# Fitting a minibinder to the helices and loops of YfbR

This site on YfbR, a 5'-deoxynucleotidase from Escherichia coli, poses a mixed chemical problem. Leucines, isoleucines and prolines lie beside charged side chains and exposed loop backbone, so a binder must cover greasy surface without leaving polar groups stranded. All structures and binding effects described here are computed, not measured.

Target sequence: MKQSHFFAHLSRLKLINRWPLMRNVRTENVSEHSLQVAMVAHALAAIKNRKFGGNVNAERIALLAMYHDASEVLTGDLPTPVKYFNSQIAQEYKAIEKIAQQKLVDMVPEELRDIFAPLIDEHAYSDEEKSLVKQADALCAYLKCLEELAAGNNEFLLAKTRLEATLEARRSQEMDYFMEIFVPSFHLSLDEISQDSPL

Starting binder, 84 residues: GARERRVQHYYDWIIGQLERHKSLLIGWFLGPSGDVELAAEIDRSWTSLISNVKGFFRLNRAALLAPSEDKEKDKLAILIASVR

Folding the sequences together gives this model.
């Protein structure tokens, strides 16, 4: 039985700090982000099914979200304004991402590869699954901005404003529900969220 | 000044991480049982990508150095806020 380095590479996601060019009151790594995106994507899928007539596999969507940034352990990240500065940069980066995703899949032992490959290779996602994962990713970035601003860090104000535009472009009924029901608590303290009624 | 140092810091950071990841991927494909042809393709693609990213900073240097009272129009602030 041949050894595999797959999980050792995934473990390095916790060494990649998000928002690296801004002051952070609390640092966030890619591993933490991926877990939060999985939780939020699961919630969006569940809301879509329960409240808005959806028929998606919420557990599969949580897994897709959990692995959606895995290839960053090999490629790093390229900021959107740089990535889309011209079509050549965008095409070159997409080709590199594909190679990195395939490299990760190849690290998985052959007898397990059919389970992991669809989670890592974004071409295996349906358009609806991609949409839910991207909504969750944008929501988690927005929540990070809210948390930093609530802690007094105004460096995140521009990021919040830009993410509001992203959320509007990706708006859905399940996102509206999430924003209405869950997001207001992000301005509150632990003591405040631990009470039966608002202060 | 301080803004020039910040633009240089961001440039060094993005080029540095691209170079590190280029070396990582090439090293994996040049090891035992390596695929020399794929390693060469990775090298060409990453070298081209890094060159184009350097071109982005060359073409936009004046815009990145020009501060704006409106943060939503400040190109350096936008770039920094876009690195998640």
């Amino acid at each position: 039985m041949k050894q595999s380095h797959f999980f050792a590479h995934l473990s390095r996601l916790k060494l990649i700090n998000r928002w690296p060019l801004m002051r952070n009151v609390r640092t966030e790594n890619v591993s933490e982000h991926s877990l939060q995106v999985a939780m939020v994507a699961h919630a969006l899928a569940a809301i879509k099914n329960r409240k808005f007539g959806g028929n998606v596999n919420a557990e599969r969507i949580a897994l897709l979200a959990m692995y959606h940034d895995a290839s960053e352990v090999l490629t790093g990240d390229l900021p959107t304004p740089v990535k889309y500065f011209n079509s050549q940069i965008a095409q070159e980066y997409k080709a590199i991402e594909k190679i990195a995703q395939q490299k990760l899949v190849d690290m998985v032992p052959e007898e397990l590869r059919d389970i992991f490959a669809p989670l890592i290779d974004e071409h295996a996602y349906s358009d609806e699954e991609k949409s839910l994962v991207k909504q969750a990713d944008a929501l988690c970035a927005y929540l990070k901005c809210l948390e930093e601003l609530a802690a007094g860090n105004n460096e995140f104000l521009l990021a919040k404003t830009r993410l509001e535009a992203t959320l509007e472009a990706r708006r859905s009924q399940e996102m509206d529900y999430f924003m209405e029901i869950f997001v207001p608590s992000f301005h509150l303290s632990l003591d405040e969220i631990s009470q039966d009624s608002p202060l | 000044g301080a803004r020039e140092r910040r633009v240089q810091h961001y440039y060094d950071w993005i080029i540095g991480q691209l170079e590190r990841h280029k070396s990582l991927l090439i090293g994996w494909f040049l090891g035992p049982s390596g695929d020399v042809e794929l390693a060469a393709e990775i090298d060409r693609s990453w070298t081209s990508l890094i060159s184009n990213v350097k071109g982005f900073f060359r073409l936009n240097r004046a815009a990145l150095l020009a501060p704006s009272e409106d943060k939503e129009k400040d190109k350096l602030a936008i770039l920094i806020a876009s690195v998640r």

The binder's first helix runs past target L21 and the stretch from L74 to P79. Its second lies against target V82 through I99, while its third helix and tail reach target W19 to M22, P81 and the helix around L158. Each variant is built on the running best, initially this starting design.

## 1. F29A+L59E+I78V

Should F29A+L59E+I78V be adopted, the target is predicted to be held about equally tightly. In helix 1, alanine gives up the ring's packing on target I99 and only grazes K103, but binder E41 and L38 pick up those residues, perhaps compensating. E59 and V78 retain their respective target partners, F85 and R162. The starting design stays.

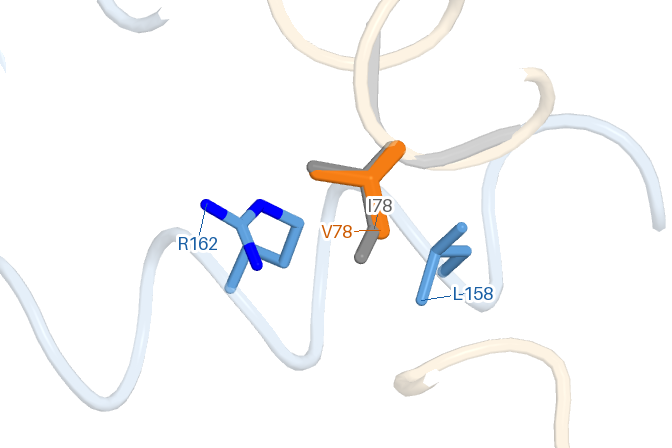
I78V beside target L158 and R162, with the old side chain gray, the new one orange and target residues blue. Throughout, dashed lines are the polar contacts of just the one model drawn; the text goes by what most predictions agree on, which may be fewer bonds.

## 2. F29A

The F29A variant's affinity is estimated to be far lower than that of the running best. The ring that covers target I99 and K103 is gone, and no reliable bound arrangement emerges. This suggests that F29 matters, though why its loss is tolerated in variant 1 remains uncertain. The swap is dropped.

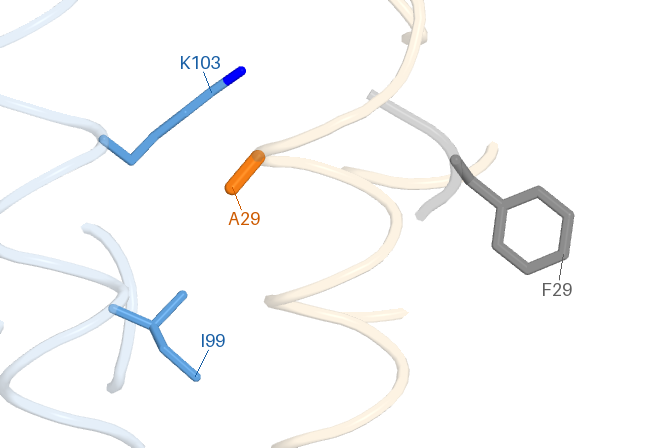
F29A near target I99 and K103, with the old binder laid onto the new pose.

## 3. S45I

The S45I variant gains predicted affinity. Serine in helix 2 hardly reaches target I96, whereas isoleucine rests against both I96 and E92. The larger, branched side chain probably buries more nonpolar surface, including the glutamate's carbon stem. This becomes the running best.

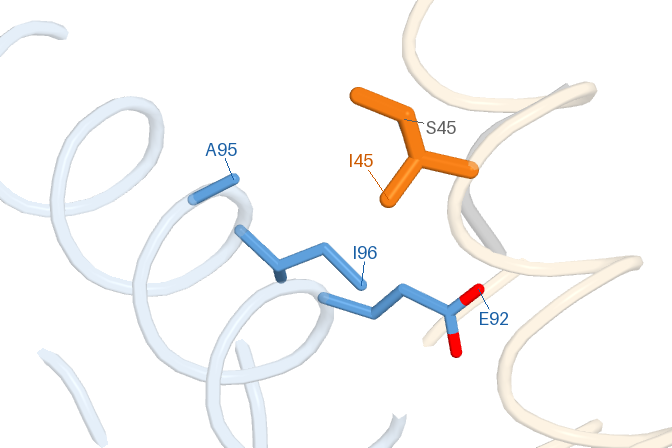
S45I with target E92, A95 and I96.

## 4. I14V+V83I+R84Y

With I14V+V83I+R84Y, the target is expected to be held about as tightly. V14 loosens its contact with target P79, while I83 keeps valine's partners. At the binder's tip, Y84 trades a backbone hydrogen bond with target W19 for one with R18, and meets A141 instead of L163. Gains and losses may cancel, and none of the swaps is kept.

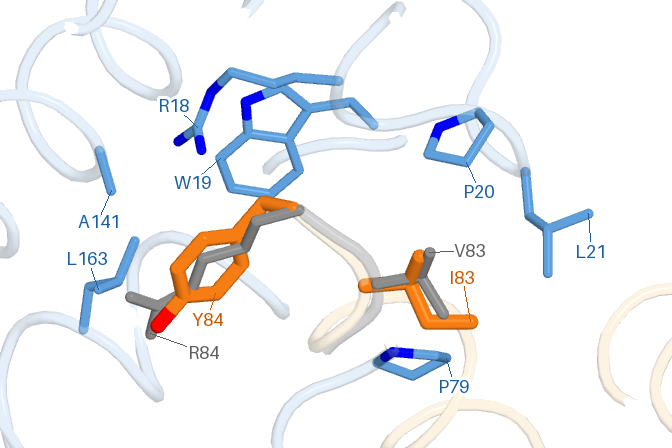
R84Y and V83I among target R18, W19, P20, L21, P79 and A141.

## 5. H9Y+H21T+W28D

The estimated affinity of H9Y+H21T+W28D is slightly below that of the running best. Binder H21 spans target L74, T75 and G76 and hydrogen-bonds to the G76 backbone; threonine touches and bonds only to T75. Neither Y9 nor D28 holds a steady contact. Binder F29 takes over several of tryptophan's partners, possibly softening the loss. The swaps are set aside.

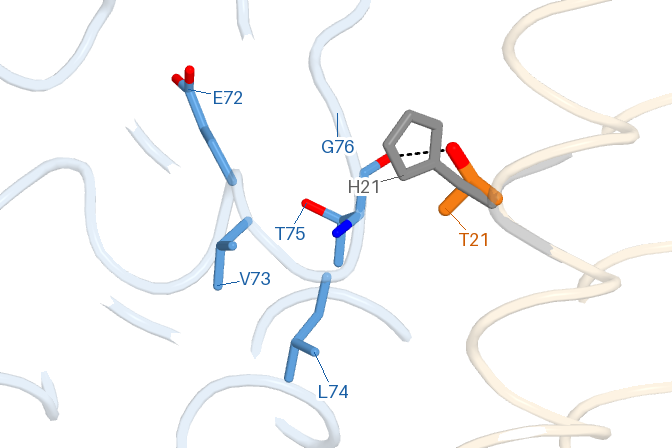
H21T alongside target L74, T75 and G76.

## 6. H21V+I42Y+K71I

The H21V+I42Y+K71I variant loses modelled affinity. Valine still meets target L74 and T75, but its side chain cannot hydrogen-bond to G76. Y42 adds target I96, and I71, like lysine, only brushes L158. The lost polar contact is a plausible cause, although no swap is isolated. The running best stands.

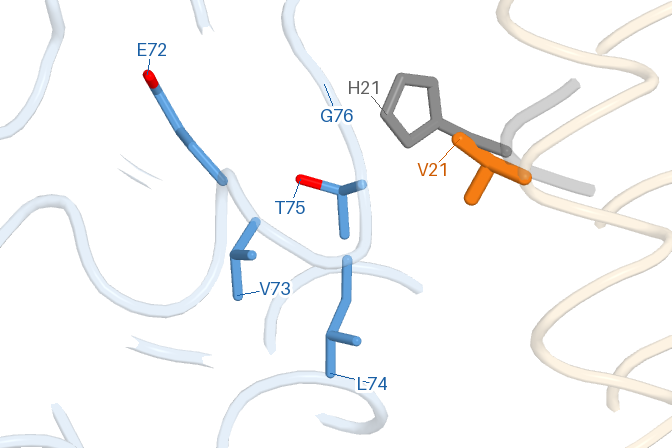
H21V alongside target L74, T75 and G76.

## 7. K71P+I78V+V83M

Should K71P+I78V+V83M be adopted, the target is predicted to be held more tightly. Proline in the loop before helix 3 settles against target L158, and V78 stays on R162. In the tail, M83 keeps target P20, L21 and P79 and adds D77 and L78. Methionine's flexible reach and proline's rigidity could both help. All three swaps are carried forward.

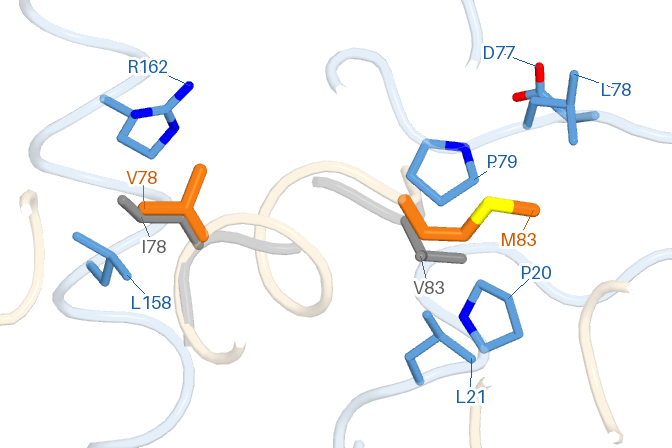
V83M and I78V with target P20, L21, D77 to P79, L158 and R162.

## 8. I14R+E72T+L79W

Affinity for I14R+E72T+L79W is estimated to be far lower than for the running best. R14 brings a charge beside nonpolar target P79, T72 loses target T161, and W79 leaves target P79 and P81 for F85. Binder Q17 also loses its hydrogen bond to target D77. Charge and bulk may both disturb the fit around these prolines, and the variant is discarded.

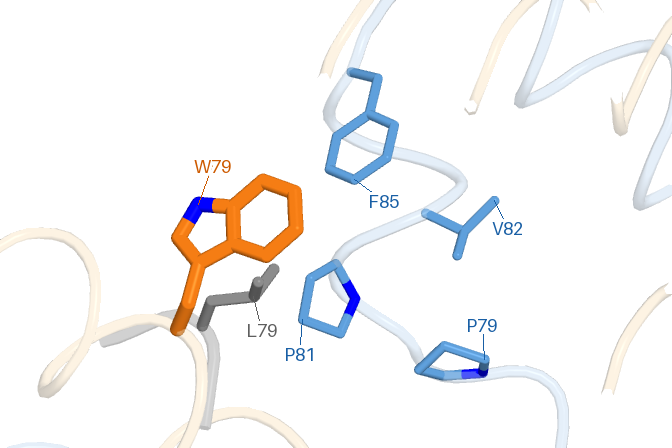
L79W near target P79, P81, V82 and F85.

## 9. W28L+P71D+S82I

The W28L+P71D+S82I variant roughly keeps its predicted affinity. L28 exchanges target H9 for L74, retains K103 and M107, and adds a backbone hydrogen bond to K103. D71 still meets target L158, while I82 extends from P81 to Y84 and R162. Position 28 apparently can do without a ring, but the running best is unchanged.

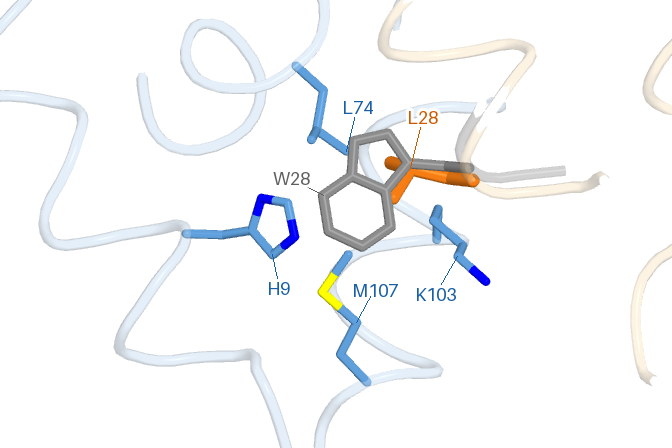
W28L among target H9, L74, K103 and M107.

## 10. I14L+N52F+S82Y

With I14L+N52F+S82Y, the target is expected to be held far more weakly. In helix 2, F52 forfeits asparagine's hydrogen bond to target E92. L14 adds target V82, and Y82 reaches T80 and bonds to R162, yet helix 1 loses contacts with target D77, L74 and K103. The added bulk may shift the binder at the expense of existing interactions. Nothing is kept.

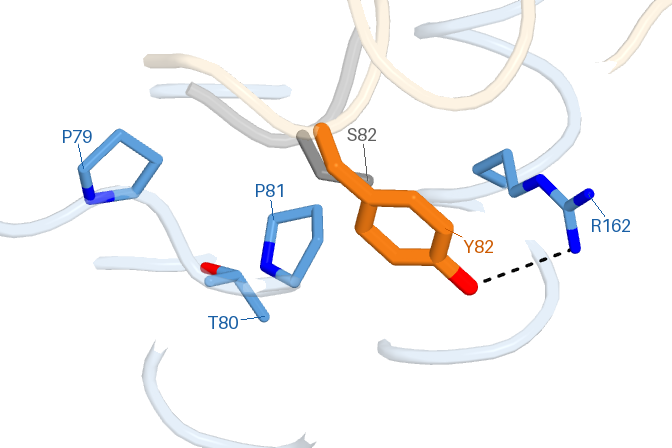
S82Y with target P79, T80, P81 and R162.

## 11. H21Q+L59M+L79N

The H21Q+L59M+L79N variant's affinity is estimated to be lower than that of the running best. Q21 hydrogen-bonds to the target backbone at D77 instead of G76 and loses L74. M59 lets go of target F85, and polar N79 gives up leucine's packing on P79 and P81. Reduced nonpolar coverage is a likely shared cost, and the swaps are dropped.

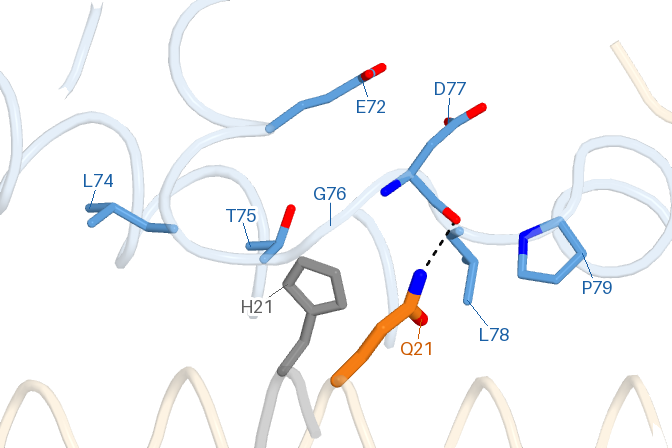
H21Q along target L74 to P79.

## 12. H21T+E72D+M83V

The H21T+E72D+M83V variant loses a great deal of computed affinity. T21 bonds to the target backbone at L74 and T75 but covers less surface than histidine. D72 trades packing for a salt bridge with target R162, and V83 loses L21, D77 and L78. The new polar links seem not to repay the lost packing. The running best stays.

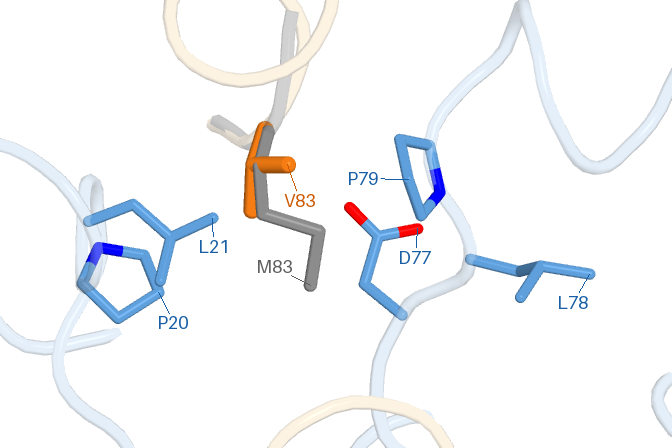
M83V between target P20, L21 and D77 to P79.

## 13. V53Q+F56I+M83W

Should V53Q+F56I+M83W be adopted, the predicted hold on the target will be far weaker. Q53 bonds to the backbone of target V82 but leaves L78, and I56 keeps F85 but loses V82. Despite its size, W83 misses target D77 and L78. Any of these changes in shape could contribute, and none is retained.

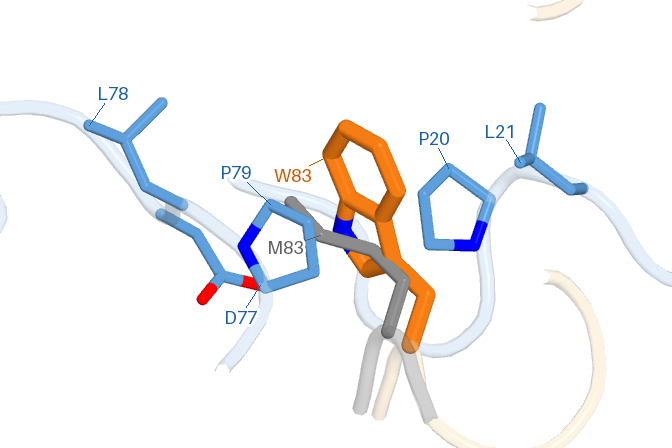
M83W between target P20, L21 and D77 to P79.

## 14. M83F

The M83F variant's estimated affinity is close to that of the running best. Phenylalanine touches the same target residues as methionine: P20, L21, D77, L78 and P79. This single swap suggests that either hydrophobic side chain can bridge the two target loops. M83 remains.

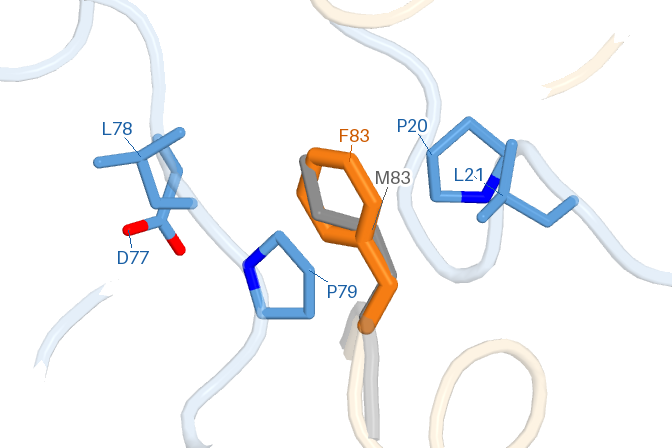
M83F between target P20, L21 and D77 to P79.

## 15. W28T+E72A+L79M

The W28T+E72A+L79M variant gains modelled affinity. T28 loses target H9 and M107 but stays on K103 and adds a backbone hydrogen bond to it, while binder L25 reaches target A100. A72 only skims target L158, and M79 keeps P79 while exchanging P81 for V82. Smaller side chains may let the binder seat better, though the contacts do not clearly explain the gain. All three swaps join the running best.

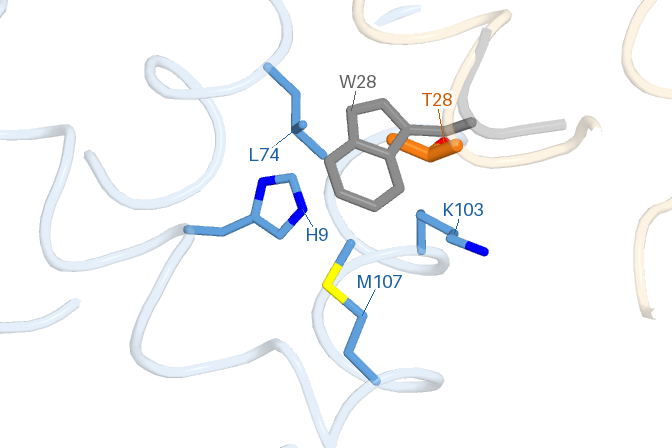
W28T among target H9, L74, K103 and M107.

## 16. W13Y+M83F+R84W

With W13Y+M83F+R84W, the target is expected to be held about equally tightly. Y13 and F83 preserve their predecessors' contacts. W84 moves its backbone hydrogen bond from target W19 to R18 and spreads onto D137, A138, A141 and L163. As in variant 4, an aromatic tip comes with no net benefit, and the swaps are left out.

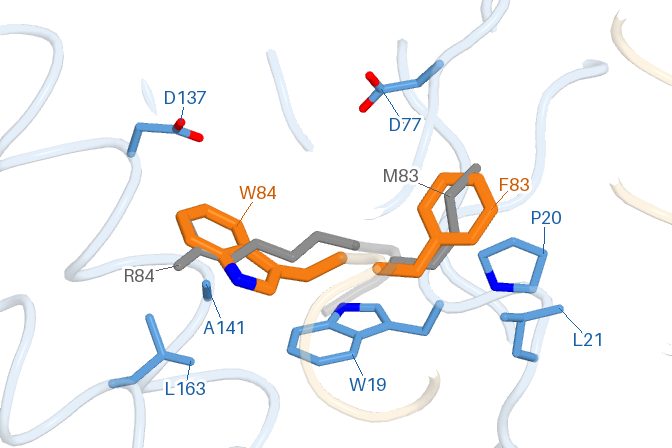
M83F and R84W with target W19 to L21, D77, D137, A141 and L163.

## 17. L49N+F56I+A72M

The affinity of L49N+F56I+A72M is estimated to be far below that of the running best. No trustworthy bound structure results, so the new contacts are unknown. Before the swaps, L49 lies against target I89, E92 and I96, and F56 against V82 and F85. Weakening this hydrophobic face of helix 2 is a plausible cause, but A72M cannot be excluded. The variant is discarded.

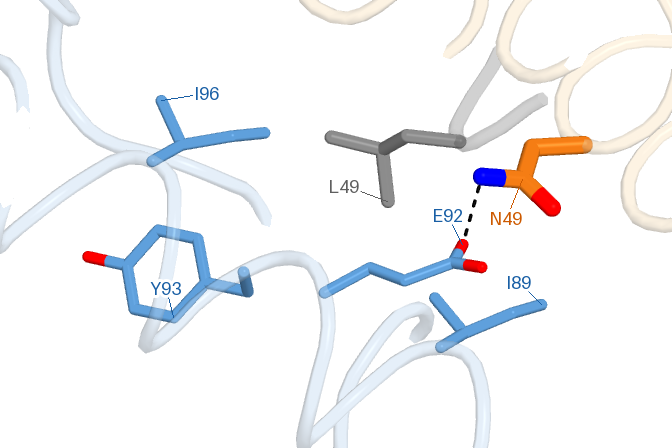
L49N near target I89, E92, Y93 and I96.

## What the predictions favor

The best design overall is variant 15, carrying W28T+S45I+K71P+E72A+I78V+L79M+V83M. It is predicted to bind far better than the start, with a confidently modelled interface.

Final sequence: GARERRVQHYYDWIIGQLERHKSLLIGTFLGPSGDVELAAEIDRIWTSLISNVKGFFRLNRAALLAPSEDPAKDKLAVMIASMR

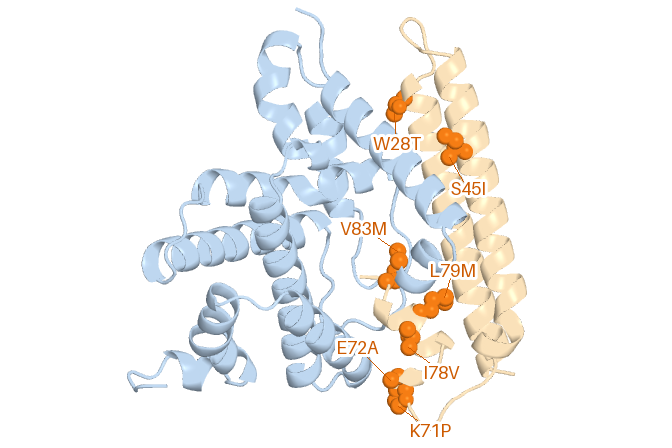
The final complex, with the target pale blue, the binder pale orange and side chains that differ from the start as orange spheres.

The predictions favor a hydrophobic stripe on binder helix 2, formed by I42, I45, W46, L49, V53 and F56, with S48 and N52 hydrogen-bonding to target E92. Isoleucine at 45 is the only gain traced to a single swap.

On helix 1, they favor F29 against target I99 and K103, and H21 against target L74 to G76. Every variant replacing that histidine fares worse to some degree, though always alongside other swaps. Binder position 28 can be small.

Near the binder's end, they favor methionine or phenylalanine at 83 to bridge the target loops, and leucine or methionine at 79 against target P79. Larger rings at 84 show no clear advantage.

The combined swaps argue, more tentatively, against charge at binder position 14, polar replacements at 49, 53 or 79, isoleucine at 56, and bulky rings at 52, 79 or 82. Across this site, a new hydrogen bond or salt bridge seems an unreliable substitute for well-fitted nonpolar packing.